Designing a nanobody against an Aeromonas caviae transposase

How does a protein grip a surface where oily and charged side chains sit side by side? Burying the oily ones is favourable, but stripping water from their charged neighbours has a cost. That was the problem posed by a patch of helices and loops on the IS200/IS605 family transposase from Aeromonas caviae.

The target sequence was: SRHAAYALHVHLVFITKYRKPILGDLHHASFSQCAAEVCRDFGAELKECDGEADHVHMLIEYAPTVQLSVLVISLKAVTSRRLRYDFLDLRGAYSKPVLWT

The starting nanobody was: QVQLVESGGGSVQAGGSLRLSCAASGSTLSDYVIGWFRQAPGKEREGVAALLGISGAAYYADSVKGRFTVSLDNAKNTVYLQMNSLKPEDTALYYCAALRRGSGTFSNADGYDYWGQGTQVTVSA

In silico complex, binder last:
Amino acid sequence: SRHAAYALHVHLVFITKYRKPILGDLHHASFSQCAAEVCRDFGAELKECDGEADHVHMLIEYAPTVQLSVLVISLKAVTSRRLRYDFLDLRGAYSKPVLWT
Amino acid sequence: QVQLVESGGGSVQAGGSLRLSCAASGSTLSDYVIGWFRQAPGKEREGVAALLGISGAAYYADSVKGRFTVSLDNAKNTVYLQMNSLKPEDTALYYCAALRRGSGTFSNADGYDYWGQGTQVTVSA
């Protein structure tokens, strides 16, 4: 049909396992960079990314063809692995290889 | 223990470029978060950039994004700060610092364990 571009938006909040207040400035910056890459891979765009010590909030713009549930799963898996690889304090915060609830 | 020595400071005109070096000895930088800080006269020391030695990921203060680039040369165990499009506001004593624990806070100088002596950057209008 016509070229009508729908821009869907979603607010996502990832909460640290057990709501531990462990996220600092570098963790948030690294998360944002990683999340933006994952979004681009899905044909989506990370518009905003902020948060506090126990959570990250994202505003994501995406096309209707993006399967949101798959994007969310990928965001959680990839960011958990990358942040835990890069930051010893996050790796040591939990006994298992987890980061998000 | 790691020892840090900065070099490359100097005087330039606004719009110019400088590259600062932070040479490390005693340990490999891959185990550290490396931060660049600066302190202008009468101001508190502020974080400028940080680099995770293990992954090479870099982070920047808003005031320098797009103008400064931090990088790591593992073979020389040296971190560089490439400063382009310099402004008079960039005038400061620049320090390299290292933190072993991988803290998530790059802008808080109190969190860094090892410091260089600093190198002066002066940008004329």

Every structure and outcome here was computed by a predictive model, and none was measured. Each step made one or more swaps in the current lead, the best binder so far. Residues were numbered sequentially along each chain, without an antibody scheme, and CDR1 to CDR3 were the binder's variable loops.

1. The first step changed Leu52 to Ile and Tyr59 to Val in CDR2, and Arg101 to Thr and Gly104 to Trp in CDR3. The variant scored below the starting design, which remained the current lead. Neither could be placed reliably on the target, so contacts offered no explanation.

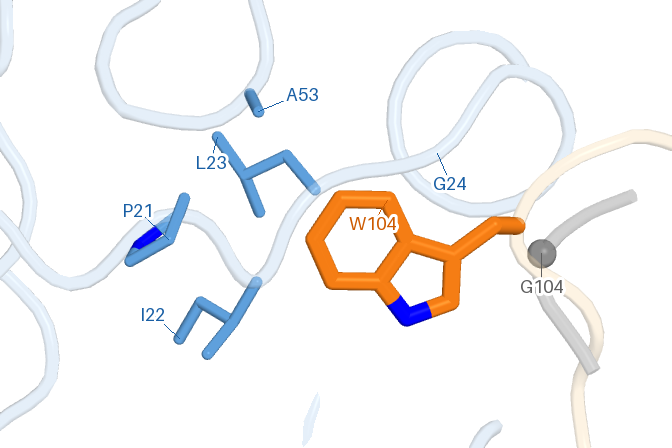
Gly104 to Trp near target Ile22, Leu23 and Gly24, with the old binder overlaid on the new pose (old side chain gray, new orange, target residues blue). In every panel, a dashed line is a polar contact in that particular model; the text goes by what most predictions agree on, which may be fewer bonds.

2. Leu52 to Ile, on its own, was predicted to bind better and became the current lead. The binder now had a well-defined position, with its Ile52 against target Leu26, Asp86 and Phe87. Leucine and isoleucine are the same size but branch differently, so in this background shape may have helped CDR2 settle on the largely hydrophobic patch.

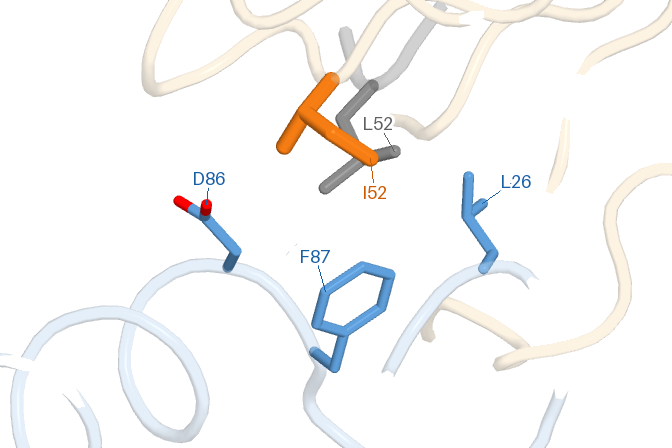
Leu52 to Ile beside target Leu26, Asp86 and Phe87.

3. Ile54 to His, Tyr59 to Pro and Gly102 to Leu together were predicted to bind worse. In the current lead, Ile54 lay against target Tyr85 and Asp86, Tyr59 covered target Leu26, Ala29 and Ser30 and hydrogen-bonded to that serine, and Gly102 grazed target Leu88 and Asp89. The variant's placement was uncertain, and no single swap could be blamed.

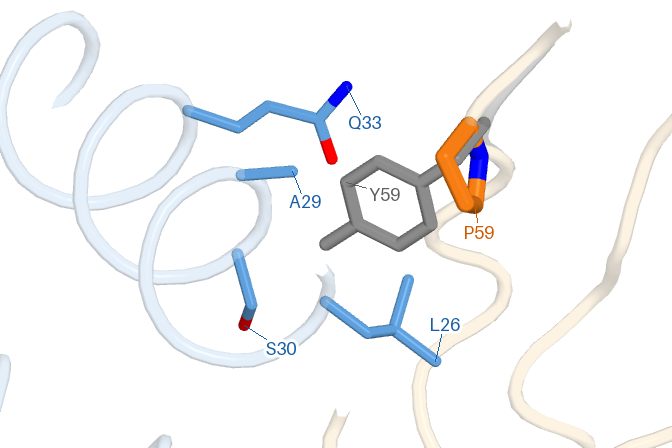
Tyr59 to Pro, overlaid on the earlier pose, near target Leu26, Ala29 and Ser30.

4. Changing Ile52 to Glu gave a design expected to be a far weaker binder. Its position on the target became unreliable. The isoleucine had sat against target Leu26, Asp86 and Phe87, so glutamate probably paid twice, burying a charge among hydrophobic groups and approaching another acid.

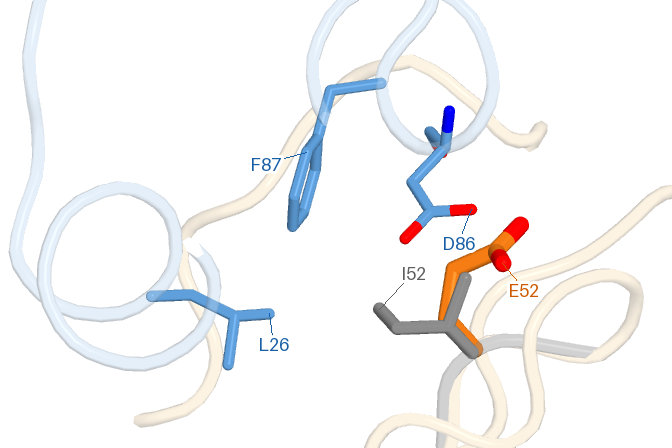
Ile52 to Glu, overlaid on the earlier pose, beside target Leu26, Asp86 and Phe87.

5. Arg101 to Phe scored below the current lead. The arginine had rested on target Leu88 while its backbone hydrogen-bonded to that of target Asp89, and the variant had no dependable placement. A rigid ring may have been a poor substitute for a long, flexible cation near this acidic residue.

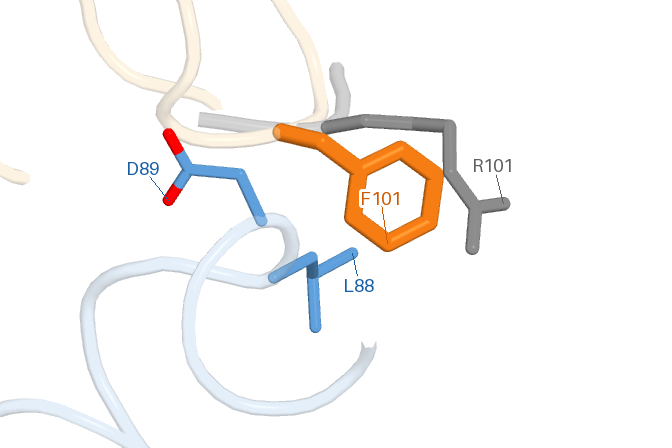
Arg101 to Phe, overlaid on the earlier pose, by target Leu88 and Asp89.

6. With Ile54 to Asn, the nanobody was predicted to bind worse. Isoleucine had leaned against target Tyr85 and Asp86, and without it the binding arrangement was unclear. A polar amide probably made a poorer partner for the tyrosine ring.

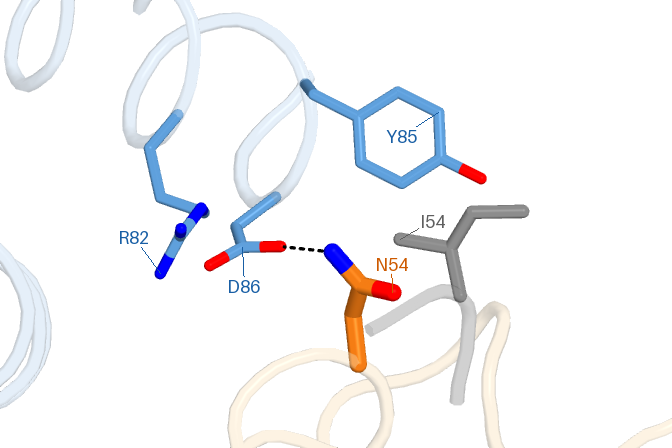
Ile54 to Asn near target Arg82, Tyr85 and Asp86.

7. Ala57 to Ile, in CDR2, scored about level with the current lead and was not kept. Alanine had made no consistent contact, whereas isoleucine reached target Ala29, Ser30 and Gln33. However, binder Tyr59 lost its hold on target Ser30, and binder Phe106 lost its backbone hydrogen bond to target Asp25. Gains and losses apparently cancelled.

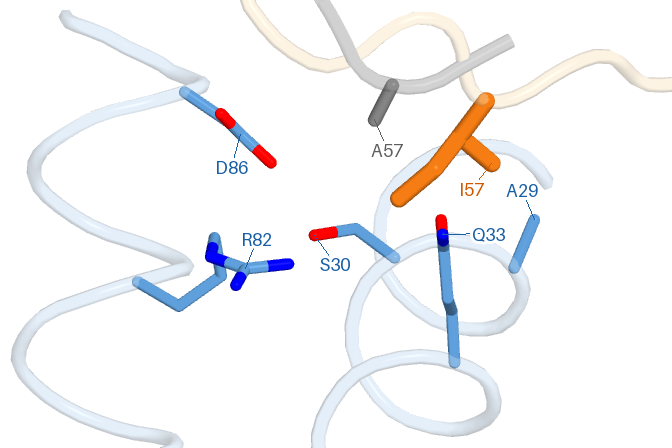
Ala57 to Ile beside target Ala29, Ser30 and Gln33.

8. The next step combined Ser55 to Tyr, Ala58 to Thr, Phe106 to Tyr and Asp113 to Ala, and was expected to yield a weaker binder. Ser55 had hydrogen-bonded to target Asp86, and Phe106 had met target Asp25 and Leu26, while the other swapped residues made little or no contact. Enlarging the serine might have disrupted its bond, but the variant's geometry was too uncertain to tell.

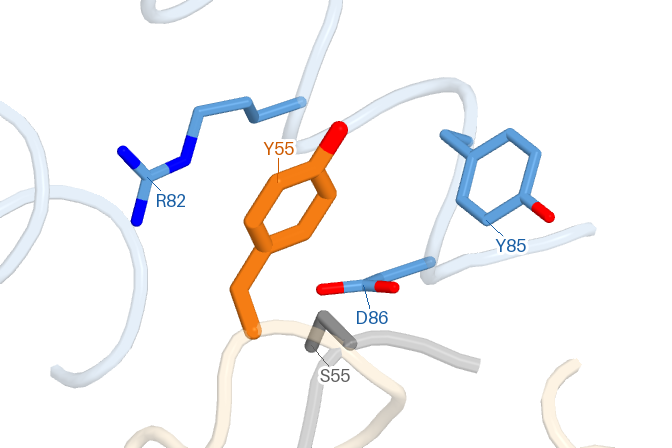
Ser55 to Tyr near target Arg82, Tyr85 and Asp86.

9. Tyr59 to Glu, Thr105 to Asn and Phe106 to Leu scored far below the current lead. Both aromatic rings had lain against target Leu26, while the threonine only brushed the surface. No trustworthy arrangement emerged. Removing those rings and adding an acid near target Asp25 could both have contributed.

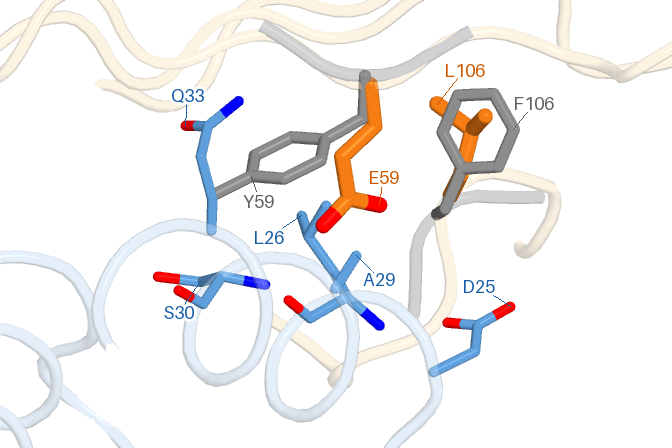
Tyr59 to Glu and Phe106 to Leu, overlaid on the earlier pose, near target Asp25, Leu26 and Ser30.

10. A variant carrying Ser55 to Arg, Tyr59 to Arg and Arg101 to Gln was predicted to bind far worse. It replaced the side chains that had engaged target Asp86, the target helix around Ser30, and target Leu88, respectively. It could not be positioned with confidence, and the swaps' individual effects remained unresolved.

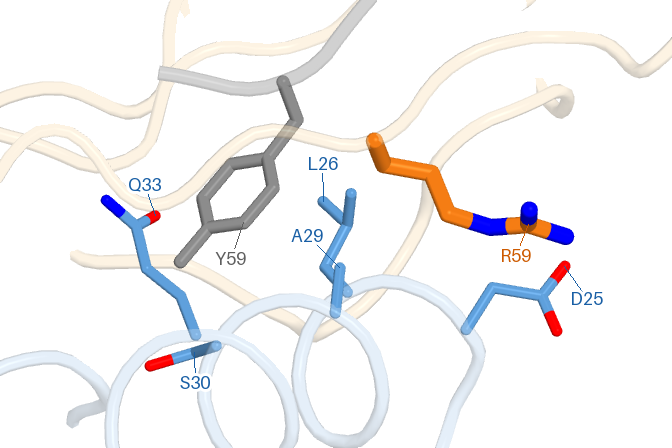
Tyr59 to Arg near target Asp25, Leu26, Ala29 and Ser30.

11. Ile52 to Trp, Ser55 to Arg, Tyr59 to Pro and Thr105 to His came next. This design was predicted to bind far better and became the current lead. The binder shifted, with Trp52 against target Leu26, Ser30 and Phe87, and Pro59 against target Asp25 and Leu26. Where serine had offered a hydrogen bond, Arg55 formed a salt bridge with target Asp86; it also hydrogen-bonded to target Gln33, though it approached the like charge of target Arg82. His105 replaced a glancing contact with a hydrogen bond to the backbone of target Ile22 and a seat against target Gly24. Binder Gly102 and Ser103 gained hydrogen bonds to target Asp89, while binder Phe106 lost its bond to target Asp25. The arginine and proline had each appeared in losing combinations, suggesting that context mattered.

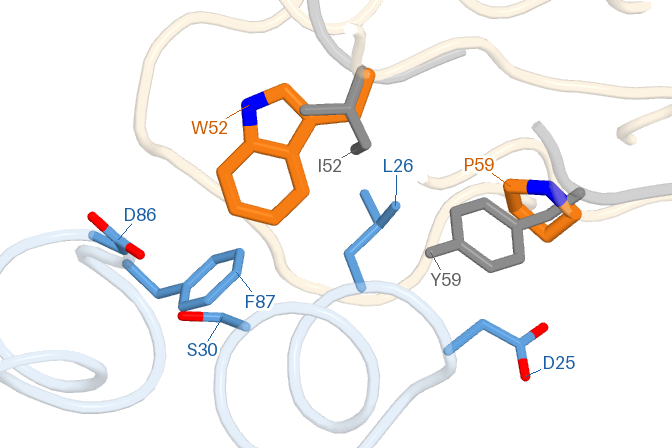
Ile52 to Trp and Tyr59 to Pro near target Asp25, Leu26 and Phe87, with the old binder overlaid on the new pose.

12. Ile34 to Val, in CDR1, was predicted to bind about as well, and the current lead stayed. Neither side chain made lasting contact with the target, which probably explained why trimming a carbon mattered so little.

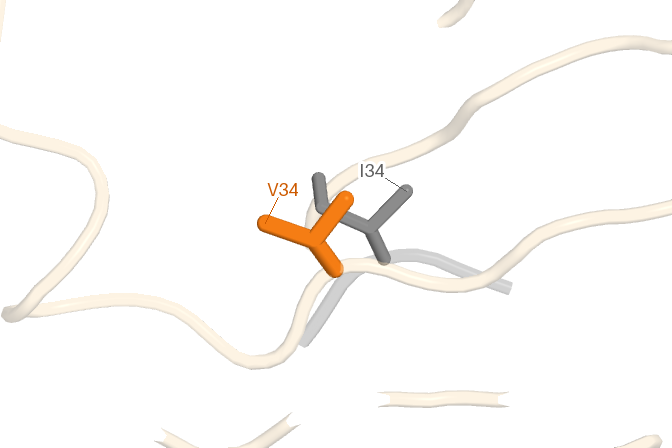
Ile34 to Val, with no target residue close enough to be drawn.

13. Gly102 to Met was expected to make a much weaker binder. Glycine had formed backbone hydrogen bonds with target Leu88 and Asp89, but methionine merely skimmed that stretch. Neighbouring binder Arg101 also lost its contact with target Asp86 and its backbone bond to target Leu88. Having no side chain, glycine probably let the main chains approach closely enough to pair.

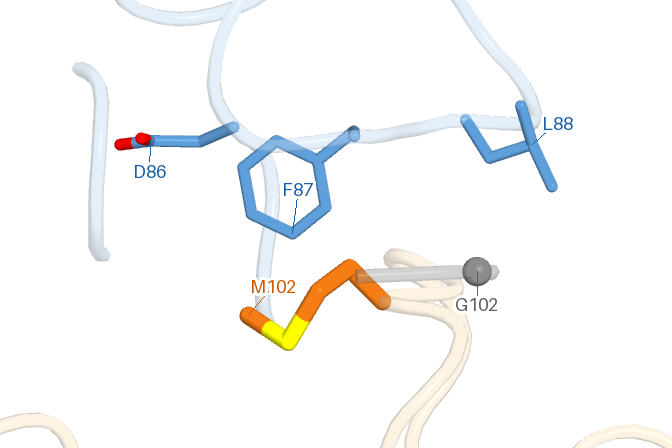
Gly102 to Met beside target Asp86, Phe87 and Leu88.

14. Together, Val33 to Thr, Trp52 to Ile, Arg55 to Tyr and Phe106 to Trp scored far below the current lead. The valine, tryptophan and phenylalanine being replaced had all touched target Leu26, and the variant had no convincing placement. Tyrosine could not preserve the salt bridge to target Asp86, a plausible cost that this step did not isolate.

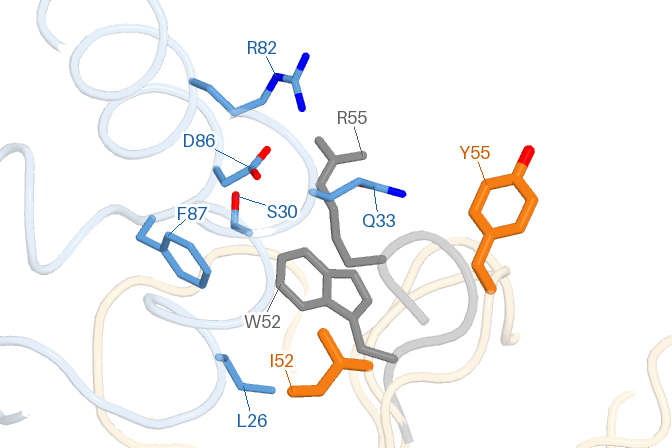
Trp52 to Ile and Arg55 to Tyr, overlaid on the earlier pose, near target Leu26, Asp86 and Phe87.

15. With Trp52 to Leu, Ala57 to Val and Pro59 to Tyr, the nanobody was expected to be a far stronger binder, and it became the current lead. Leu52 met target Asp86 and Phe87, giving up tryptophan's contacts with target Leu26 and Ser30. Val57 nestled against target Ala29, Ser30 and Gln33, a helix that alanine had scarcely reached. Tyr59 kept proline's contact with target Asp25 but not target Leu26. Binder Val33 gained target Phe87, and binder Arg55 added a backbone hydrogen bond to target Gln33, although binder Gly102 lost its bond to target Asp89. Redistributing bulk across CDR2 may have improved the overall fit.

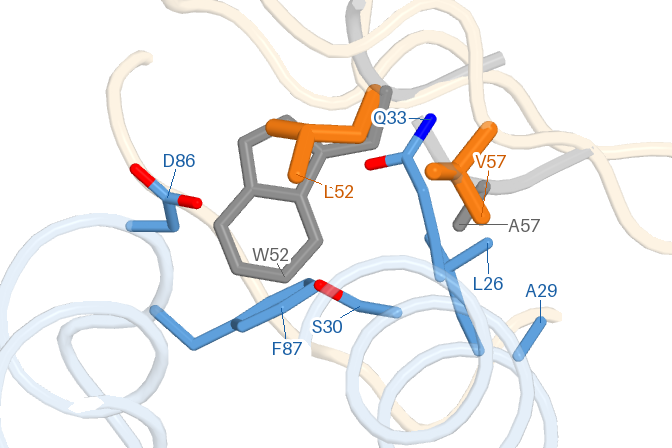
Trp52 to Leu and Ala57 to Val near target Ser30, Gln33 and Phe87, with the old binder overlaid on the new pose.

16. Ala58 to Ile, Gly102 to Phe and Gly104 to Ala were jointly predicted to bind far worse. The backbone of Gly104 had hydrogen-bonded to target Asp25, Leu26, His27 and Asp89, whereas alanine only grazed the last of these. Phe102 lay against target Leu88, and binder position 58 stayed marginal. Added side chains probably crowded or reshaped CDR3, though neither glycine swap was tested alone.

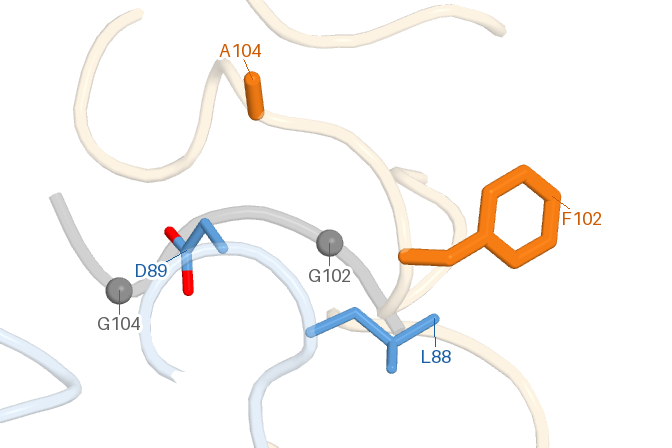
Gly104 to Ala and Gly102 to Phe near target Leu88 and Asp89, with the old binder overlaid on the new pose.

17. Ile54 to Leu, Ser103 to Asp, Gly104 to Glu and Phe106 to Val scored far below the current lead. Leu54 gained closer contact with target Tyr85 and Asp86, as did Val106 with target Leu26. But Ser103's hydrogen bond to target Asp89 disappeared, along with Gly104's backbone network. Placing acids beside that aspartate probably added repulsion to the loss.

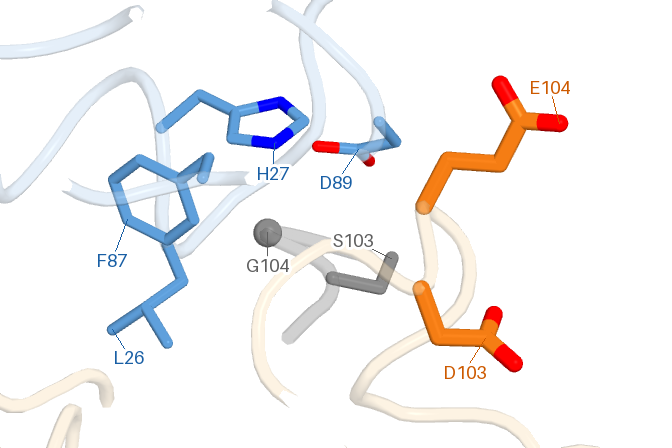
Ser103 to Asp and Gly104 to Glu near target Leu26, His27 and Asp89.

18. Changing Val33 to Pro, Ala50 to Ser, Arg101 to Gln and Ser103 to His was expected to give a much weaker binder. Val33 had touched target Leu26 and Phe87, and Ser103 had bonded to target Asp89. Arg101 had stretched along target Tyr85, Asp86 and Leu88, hydrogen-bonding to the main chain there. Losing any of these could have mattered, but the variant's placement was too doubtful to say which.

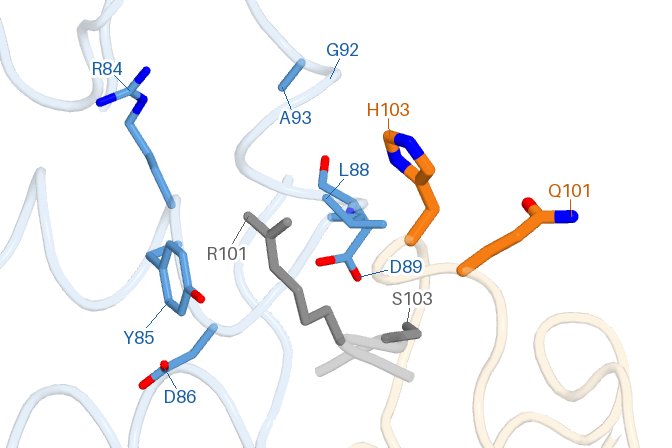
Arg101 to Gln and Ser103 to His, overlaid on the earlier pose, near target Tyr85, Leu88 and Asp89.

19. Leu52 to Val, Tyr59 to His, Arg101 to Leu and Ser103 to Trp produced a design predicted to bind far worse. Val52 traded target Asp86 for target Leu26, while His59 still met target Asp25. Leu101 held target Leu88 but lost arginine's reach to target Tyr85 and Asp86, and Trp103 touched target Asp89 without serine's hydrogen bond. Binder Val33 also lost its hydrophobic contacts. These losses probably outweighed the contacts gained elsewhere.

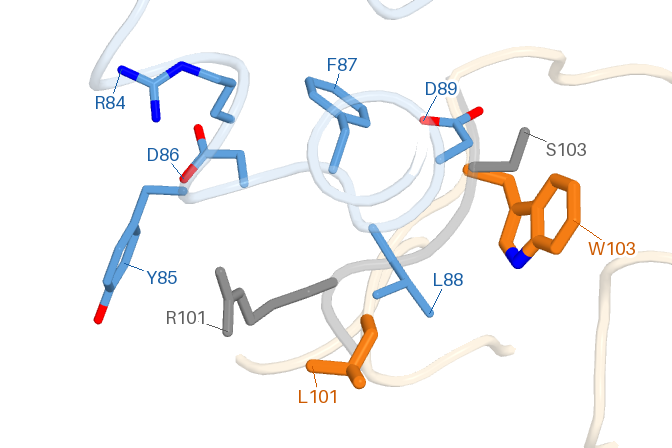
Arg101 to Leu and Ser103 to Trp near target Tyr85, Asp86, Leu88 and Asp89.

The best design came from step 15 and was predicted to bind far better than the start, with a confidently modelled interface. Because binder positions 52 and 59 had returned to their original residues, its only net swaps were Ser55 to Arg, Ala57 to Val and Thr105 to His.

Its sequence was: QVQLVESGGGSVQAGGSLRLSCAASGSTLSDYVIGWFRQAPGKEREGVAALLGIRGVAYYADSVKGRFTVSLDNAKNTVYLQMNSLKPEDTALYYCAALRRGSGHFSNADGYDYWGQGTQVTVSA

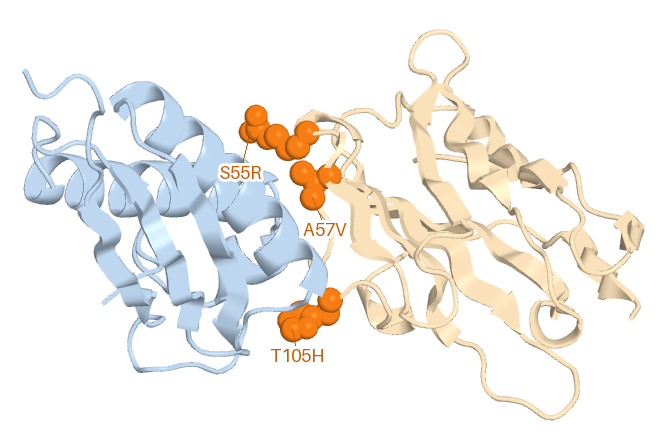
The final complex, with the target pale blue, the binder pale orange and side chains differing from the start as orange spheres.

What, then, did this target want? The predictions favoured moderate hydrophobic side chains on the binder: Val33 against target Leu26 and Phe87, Leu52 beside that same ring, and Val57 along target Ala29, Ser30 and Gln33. Around them, they favoured a design with a long cation, Arg55, paired with target Asp86, and polar rings, with Tyr59 on target Asp25 and His105 bonding to the backbone of target Ile22. The lasting swaps arrived in groups, so none earned sole credit.

In the binder's CDR3, the predictions favoured close approach of the main chain: a long Arg101 reaching target Tyr85 and Leu88, glycines at 102 and 104, and a small hydrogen-bond donor, Ser103, facing target Asp89. Single swaps argued against glutamate at binder position 52, asparagine at 54, phenylalanine at 101 and methionine at 102. Combined swaps suggested, less directly, avoiding acids or extra bulk at binder positions 103 and 104.